Client: The target is the bacterial UPF0234 protein CMF80_05535: MPSFDIENTIDIQEIDNAVNTVKRDIATRYDFKGTESTIELNKTDLKIKIQTDTEYKLQAIIDMLENRSISRKISVKTYKYNSIEKASGNSVRQNVDLQSGISKETCKKINAFIKTLKLKVNSQIIGDKLRVSAKKIDDLQNIIQMVKEQNFEIPLQFVNMKK

The starting minibinder is: SRERAYRASIEYVKELLRGEPTEEDLQRAYVIFRKMRKQGAPEEFLIEFSELLGRLNELVAELQQ

Predicted starting complex, target first:
Amino acid sequence: MPSFDIENTIDIQEIDNAVNTVKRDIATRYDFKGTESTIELNKTDLKIKIQTDTEYKLQAIIDMLENRSISRKISVKTYKYNSIEKASGNSVRQNVDLQSGISKETCKKINAFIKTLKLKVNSQIIGDKLRVSAKKIDDLQNIIQMVKEQNFEIPLQFVNMKK
Amino acid sequence: SRERAYRASIEYVKELLRGEPTEEDLQRAYVIFRKMRKQGAPEEFLIEFSELLGRLNELVAELQQ
């Protein structure tokens, strides 16, 4: 039976490349000269930690991260920004989670959305991804387009199309 | 059309790259980029603008040395 998978995979090396480019940007800009500004990727925890002097500079670092990510074709929906925290010396810190995989809650939302389309399809949650099957490949293509248009809060890839 | 506006924004940054852009010019370009993203500009425009913006950042830094 025709099927495809809905998943969210990240390319950690490309994210690392984007982060390293942002480190260079920070090191070369005059508005950051003399500041204690850092951006660090933890590949094990899938987290980016940003620390700098002010919320204004924090936003500038986020702008650089998102710019360098987009130029590498990394979806900025990958980045979940946690609350800004105050650190000693009036500095600010922000942790950014890299959203890898699809949470059970988001899987249920996608599954419920697919059911509203009233197509003859089966959608099954498998771990951190979904498998969608139907008798007609055209119905699968329609589902892919409609899920893309729904603009879910994480990046989604539609892979493993089988006849 | 919005597509004409996106192309005009791209040409604006290209013109900055031909001159001696300031930090204020760089900040204005970032504001334009955020507006394009918020409006849902097509990915191709976002990628092209982001590449030019990276080059603009590097040129501004070089000119300040």

Consultant: Every structure and outcome here is a computed prediction, with no experiment to confirm it.

Client: What does Q64→E do? Binder Q64, in helix 3, rests against target Y30.

Consultant: Predicted affinity is essentially unchanged, so the starting design remains the reference. Glutamate keeps the contact, probably because it has much the same shape as glutamine.

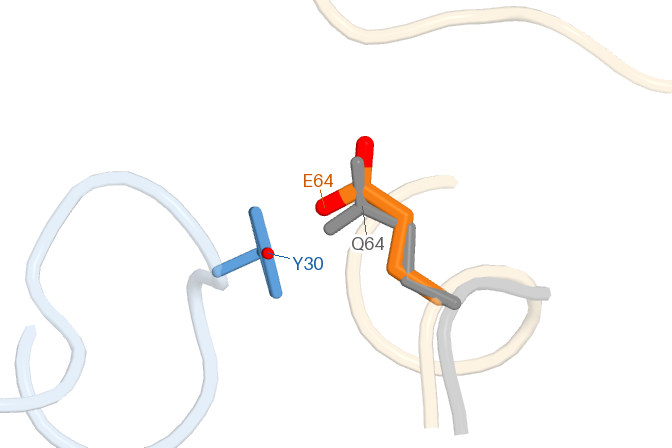
Q64→E beside target Y30, with the old side chain in gray, the new one in orange and the target in blue. Dashes in these pictures mark polar contacts in a single prediction; the description keeps to bonds found in a majority of the models.

Client: And E51→G? That helix 3 glutamate only grazes target S71.

Consultant: The variant comes out level in the prediction and is not kept. Glycine still grazes S71, and binder Y30 gains a contact with target N67. The glutamate seems to contribute little.

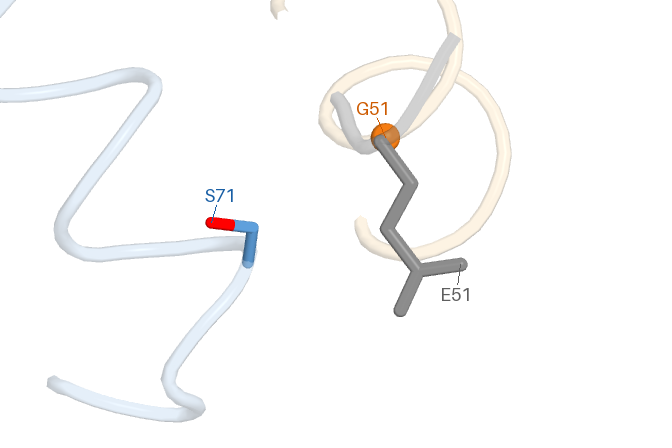
E51→G near target S71.

Client: Binder N57, in helix 3, hydrogen-bonds to target D25 and R29 and leans on R29. What about N57→R?

Consultant: It falls far behind in the prediction, so N57 stays. The binder has no reliable placement, leaving no new contacts to read. A long, positive side chain may crowd the site and repel R29.

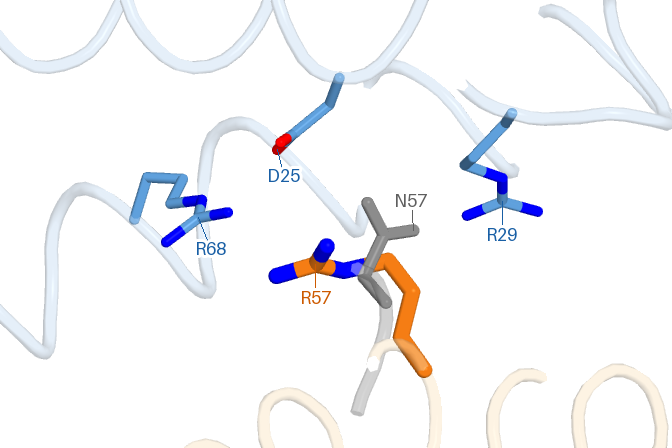
N57→R with target D25, R29 and R68.

Client: What happens with L26→A in helix 2, where the leucine just brushes target R29?

Consultant: Predicted affinity drops sharply, the docking becomes uncertain, and the edit is discarded. Such a faint contact does not explain the loss. The leucine may help hold the binder's own helices together.

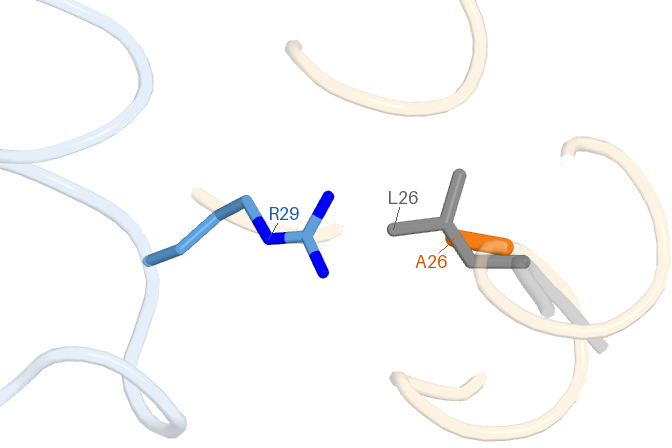
L26→A near target R29.

Client: Binder F33, in helix 2, lies against target N67 and I70. How does F33→Y fare?

Consultant: It is predicted to destabilize the complex severely, so the reference keeps F33. No dependable binding arrangement emerges. Tyrosine adds only a hydroxyl, which may lack room or a hydrogen-bond partner in this spot.

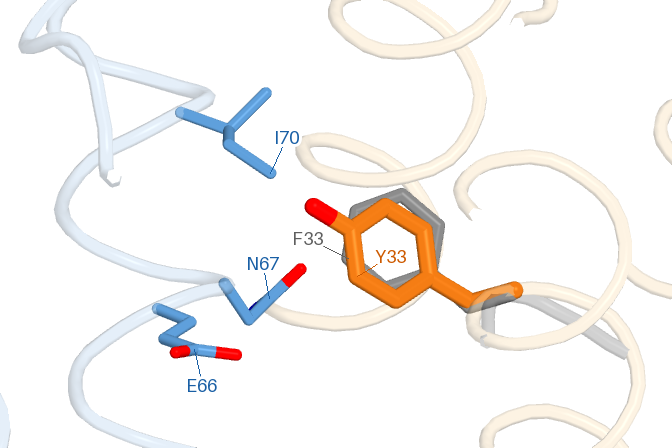
F33→Y laid onto the earlier design's pose, with target E66, N67 and I70.

Client: Binder S50, in helix 3, touches target I70 and S71. It hydrogen-bonds to the backbone of S71, and through its own backbone to N67. What does S50→Q give?

Consultant: A large fall in predicted affinity, and the variant is set aside. Its position on the target is unresolved. The helices likely come too close here to admit glutamine.

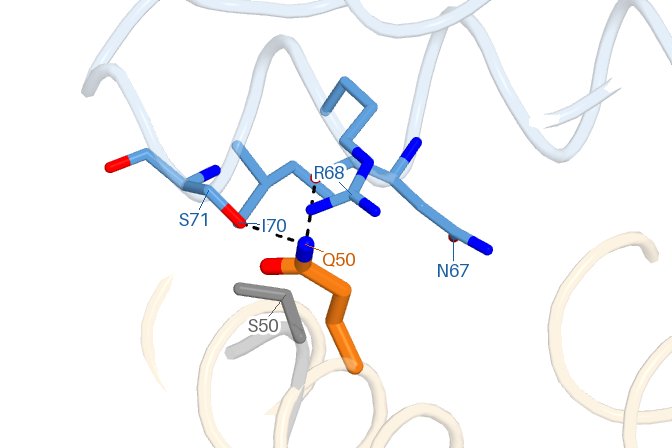
S50→Q with target N67, R68, I70 and S71.

Client: And S50→A, at that same serine beside target N67, I70 and S71?

Consultant: This variant comes out ahead in the prediction and becomes the reference. Alanine loses both hydrogen bonds but still nestles against I70 and S71. A methyl group probably suits the tight space, and alanine also favors a helix more than serine does.

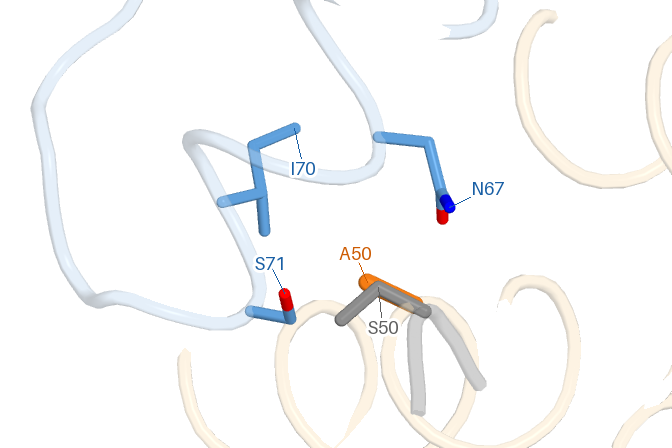
S50→A with target N67, I70 and S71.

Client: Binder E58, in helix 3, forms a salt bridge with target R68 but also sits near the negative D25. What about E58→A?

Consultant: Predicted affinity falls steeply, so E58 stays. Alanine makes no lasting contact with the target, although binder E23 gains a hydrogen bond to the backbone of target D31. The salt bridge appears to outweigh any repulsion from D25.

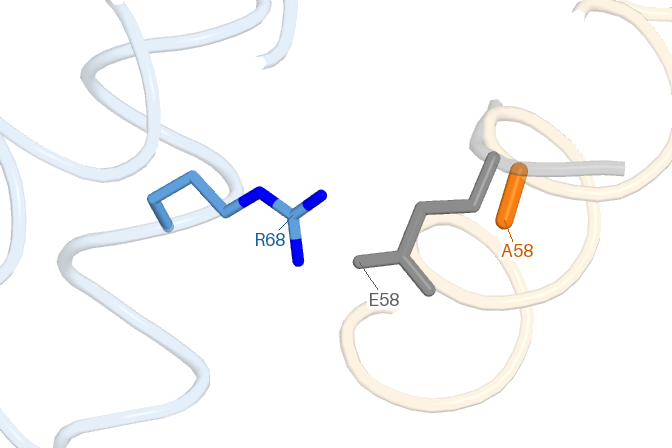
E58→A near target R68.

Client: What follows from Y30→E in the binder? This helix 2 tyrosine presses against target D63.

Consultant: The variant lands far behind in the prediction and is dropped. Glutamate forms a salt bridge with target R29 but gives up the D63 contact. The new pair apparently cannot replace the ring's broad surface, and an acid may be unwelcome near D63.

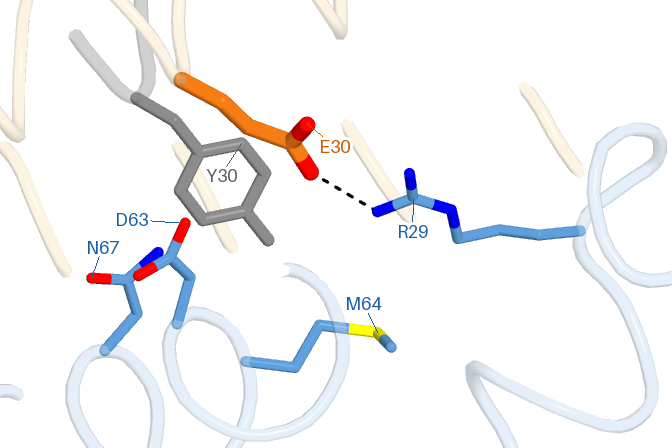
Binder Y30→E with target R29, D63, M64 and N67.

Client: Binder E23, in helix 2, sits close to the like charge of target D31. How does E23→I compare?

Consultant: Predicted affinity holds steady, and the reference is unchanged. Isoleucine touches D31 without the repulsion. Elsewhere, binder R37 stops leaning on target E66, and binder E58 moves away from target D25. Removing the charge at position 23 does not seem sufficient for a gain.

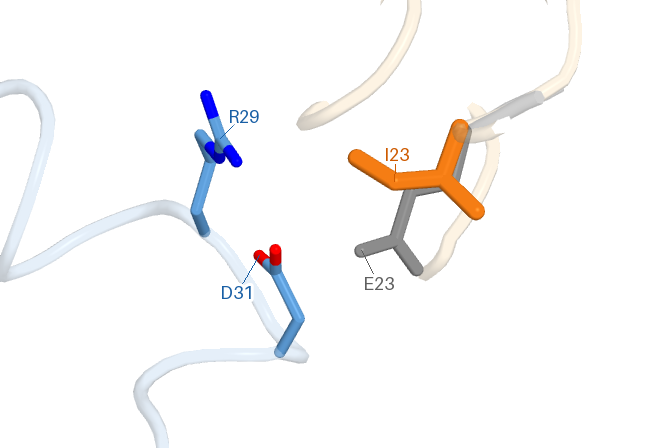
E23→I with target R29 and D31.

Client: What about A50→G, where the binder's alanine meets target I70 and S71?

Consultant: It is predicted to destabilize the complex greatly, so alanine stays. Glycine makes a backbone hydrogen bond to N67 but loses both of alanine's contacts. Binder Y30, F33 and R34 pick up target M64, E66 and Q59 respectively, suggesting a shifted fit. Glycine probably leaves a gap and loosens the helix.

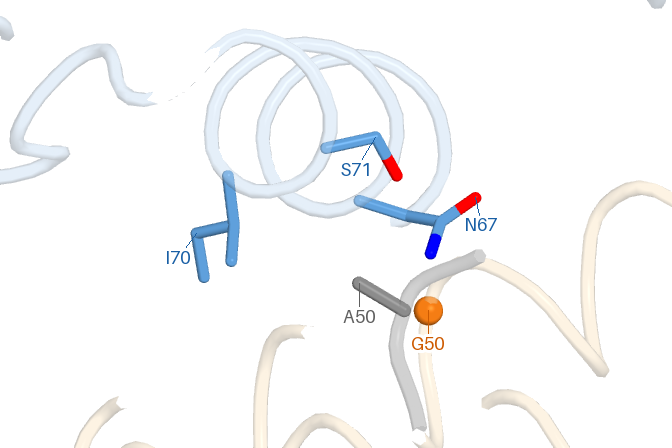
A50→G with target N67, I70 and S71.

Client: And N57→Q? The binder's asparagine has those hydrogen bonds to target D25 and R29, and rests on R29.

Consultant: Predicted affinity rises, and Q57 joins A50 in the reference. Glutamine preserves the bonds and the R29 contact while also reaching target M64. One extra methylene likely fills the site better, with the neutral amide still serving both an acidic and a basic partner.

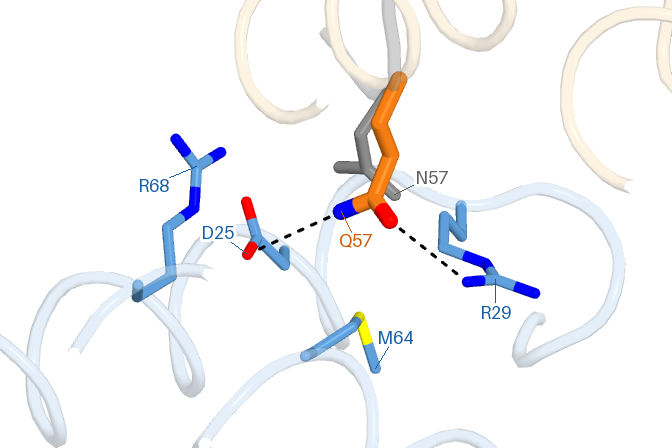
N57→Q with target D25, R29, M64 and R68.

Client: What does E23→F do to the binder glutamate that lies near target D31?

Consultant: It is predicted to stabilize the complex, so the reference now carries F23 too. The ring lies across target R29, Y30 and D31. Isoleucine also removes the charge but touches only D31, so the broader contact is the likely advantage.

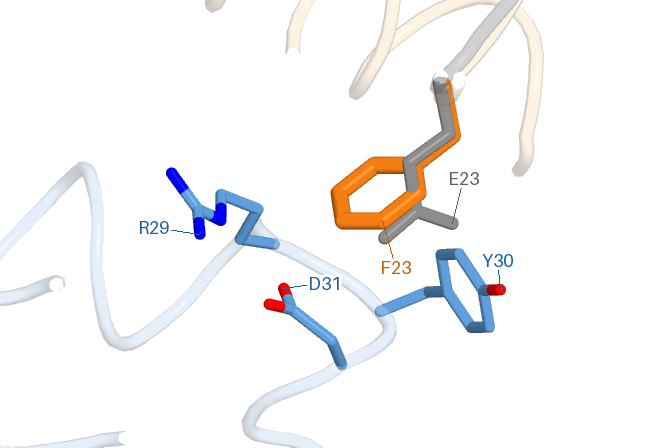
E23→F with target R29, Y30 and D31.

Client: Binder G54, in helix 3, makes only glancing contact with target N67 and R68. What about G54→E?

Consultant: It comes out behind in the prediction, and glycine stays. The new glutamate lies against R68, forms a salt bridge with it and hydrogen-bonds to target S71. However, binder E58 loses its own bridge to R68, and binder Q57 no longer rests on target D25. E54 seems to compete for an arginine that is already well paired.

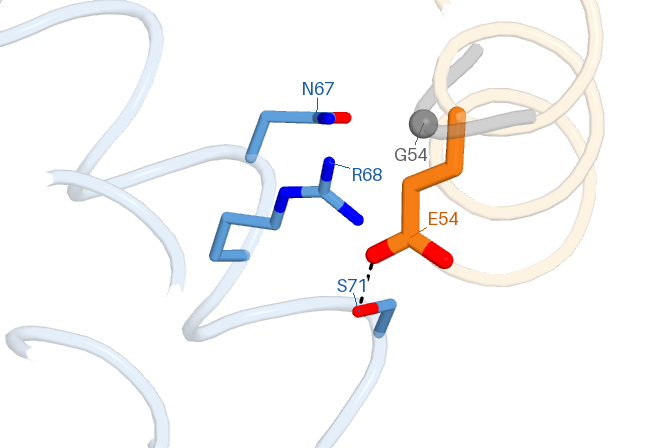
G54→E with target N67, R68 and S71.

Client: How does E58→Y fare, replacing the binder glutamate that pairs with target R68 near D25?

Consultant: The variant trails by a wide margin in the prediction and is not adopted. Tyrosine finds no stable partner, and binder Q64 loses touch with target Y30. With alanine and tyrosine both costly, the negative charge is probably what matters here.

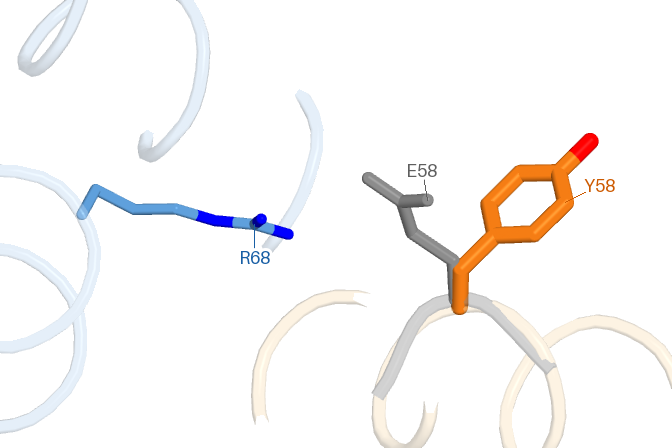
E58→Y near target R68.

Client: And A50→Y, at the binder alanine tucked against target I70 and S71?

Consultant: Predicted affinity plunges, so A50 remains. The binder cannot be placed with any certainty. As with glutamine, the side chain is probably too large for the space between the helices.

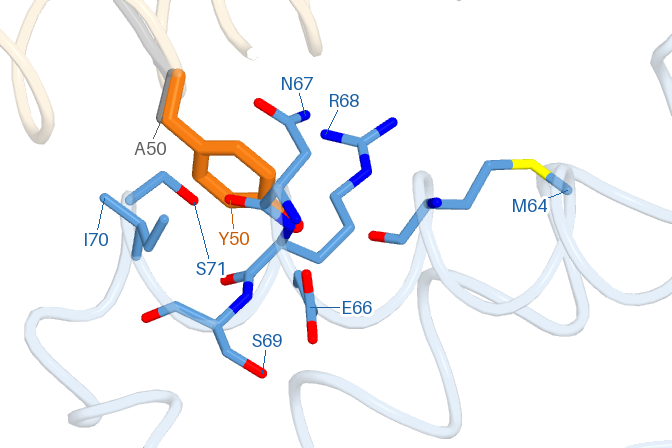
A50→Y laid onto the earlier design's pose, with target M64, E66, N67, R68, S69, I70 and S71.

Client: Binder L53, in helix 3, sits against target N67. What does L53→T change?

Consultant: The two come out about even in the prediction, and the reference keeps leucine. Threonine maintains the N67 contact, and binder Y30 now touches N67 as well. This position seems to tolerate a smaller, more polar residue.

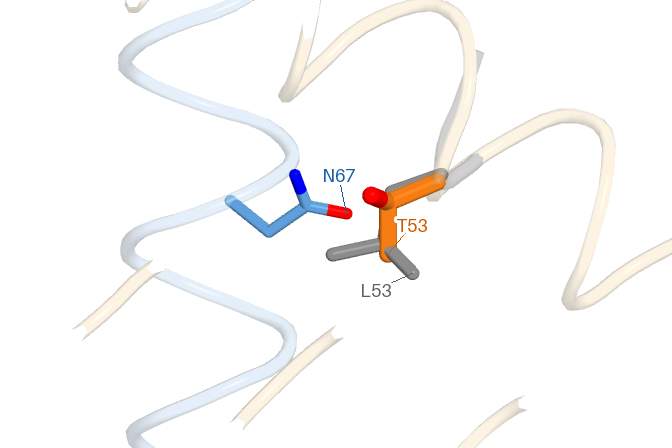
L53→T beside target N67.

Client: What about Q57→W? The binder's glutamine hydrogen-bonds to target D25 and R29 and touches both, along with M64.

Consultant: It is predicted to destabilize the complex substantially, so Q57 stays. Tryptophan still touches D25 and R29 but loses the hydrogen bonds and M64. Binder A61 leaves target T28, while binder Y30, R34 and R37 gain target M64, Q59 and V76 respectively. The bulky ring likely shifts the binder without replacing the amide's bonds.

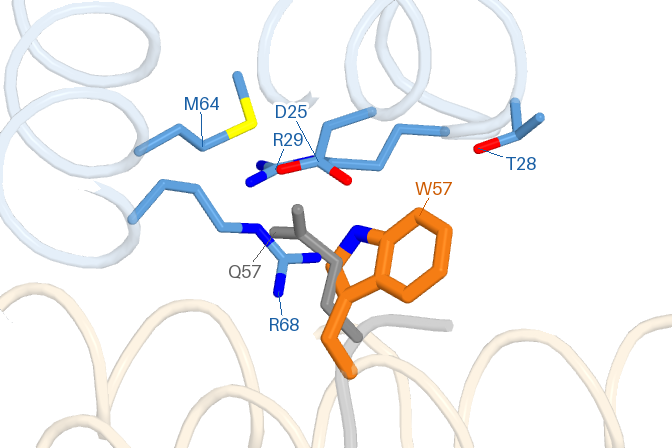
Q57→W with target D25, T28, R29, M64 and R68.

Client: Which design is best overall?

Consultant: The one carrying S50→A, N57→Q and E23→F, which comes out far ahead of the start in the prediction and has a confidently modelled interface: SRERAYRASIEYVKELLRGEPTFEDLQRAYVIFRKMRKQGAPEEFLIEFAELLGRLQELVAELQQ

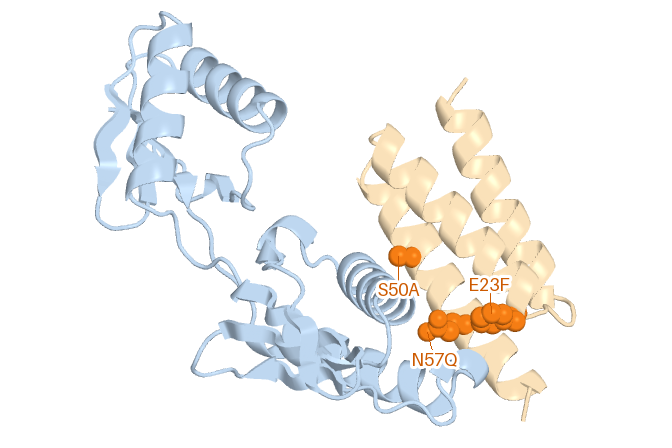
The final complex, with the target in pale blue, the binder in pale orange and the side chains that differ from the start as orange spheres.

Client: So what does this target want from a binder?

Consultant: On binder helix 3, the predictions favor alanine at 50 against target I70 and S71, glutamine at 57 linking target D25 and R29 while reaching M64, and glutamate at 58 paired with target R68. On helix 2, they favor phenylalanine at 23 across target R29, Y30 and D31, tyrosine at 30 against target D63, and phenylalanine at 33 against target N67 and I70. Leucine at 26 also matters, perhaps for the binder's fold.

Binder R34 and R37 form salt bridges with target D63 and E66, though no variant tests them. Binder positions 51, 53 and 64 each accept the one substitution tried.

The predictions argue against glycine or large residues at binder position 50, arginine or tryptophan at 57, an added hydroxyl at 33, and loss of the acid at 58. They also disfavor glutamate at 30 or 54, where a new salt bridge comes at the expense of existing contacts.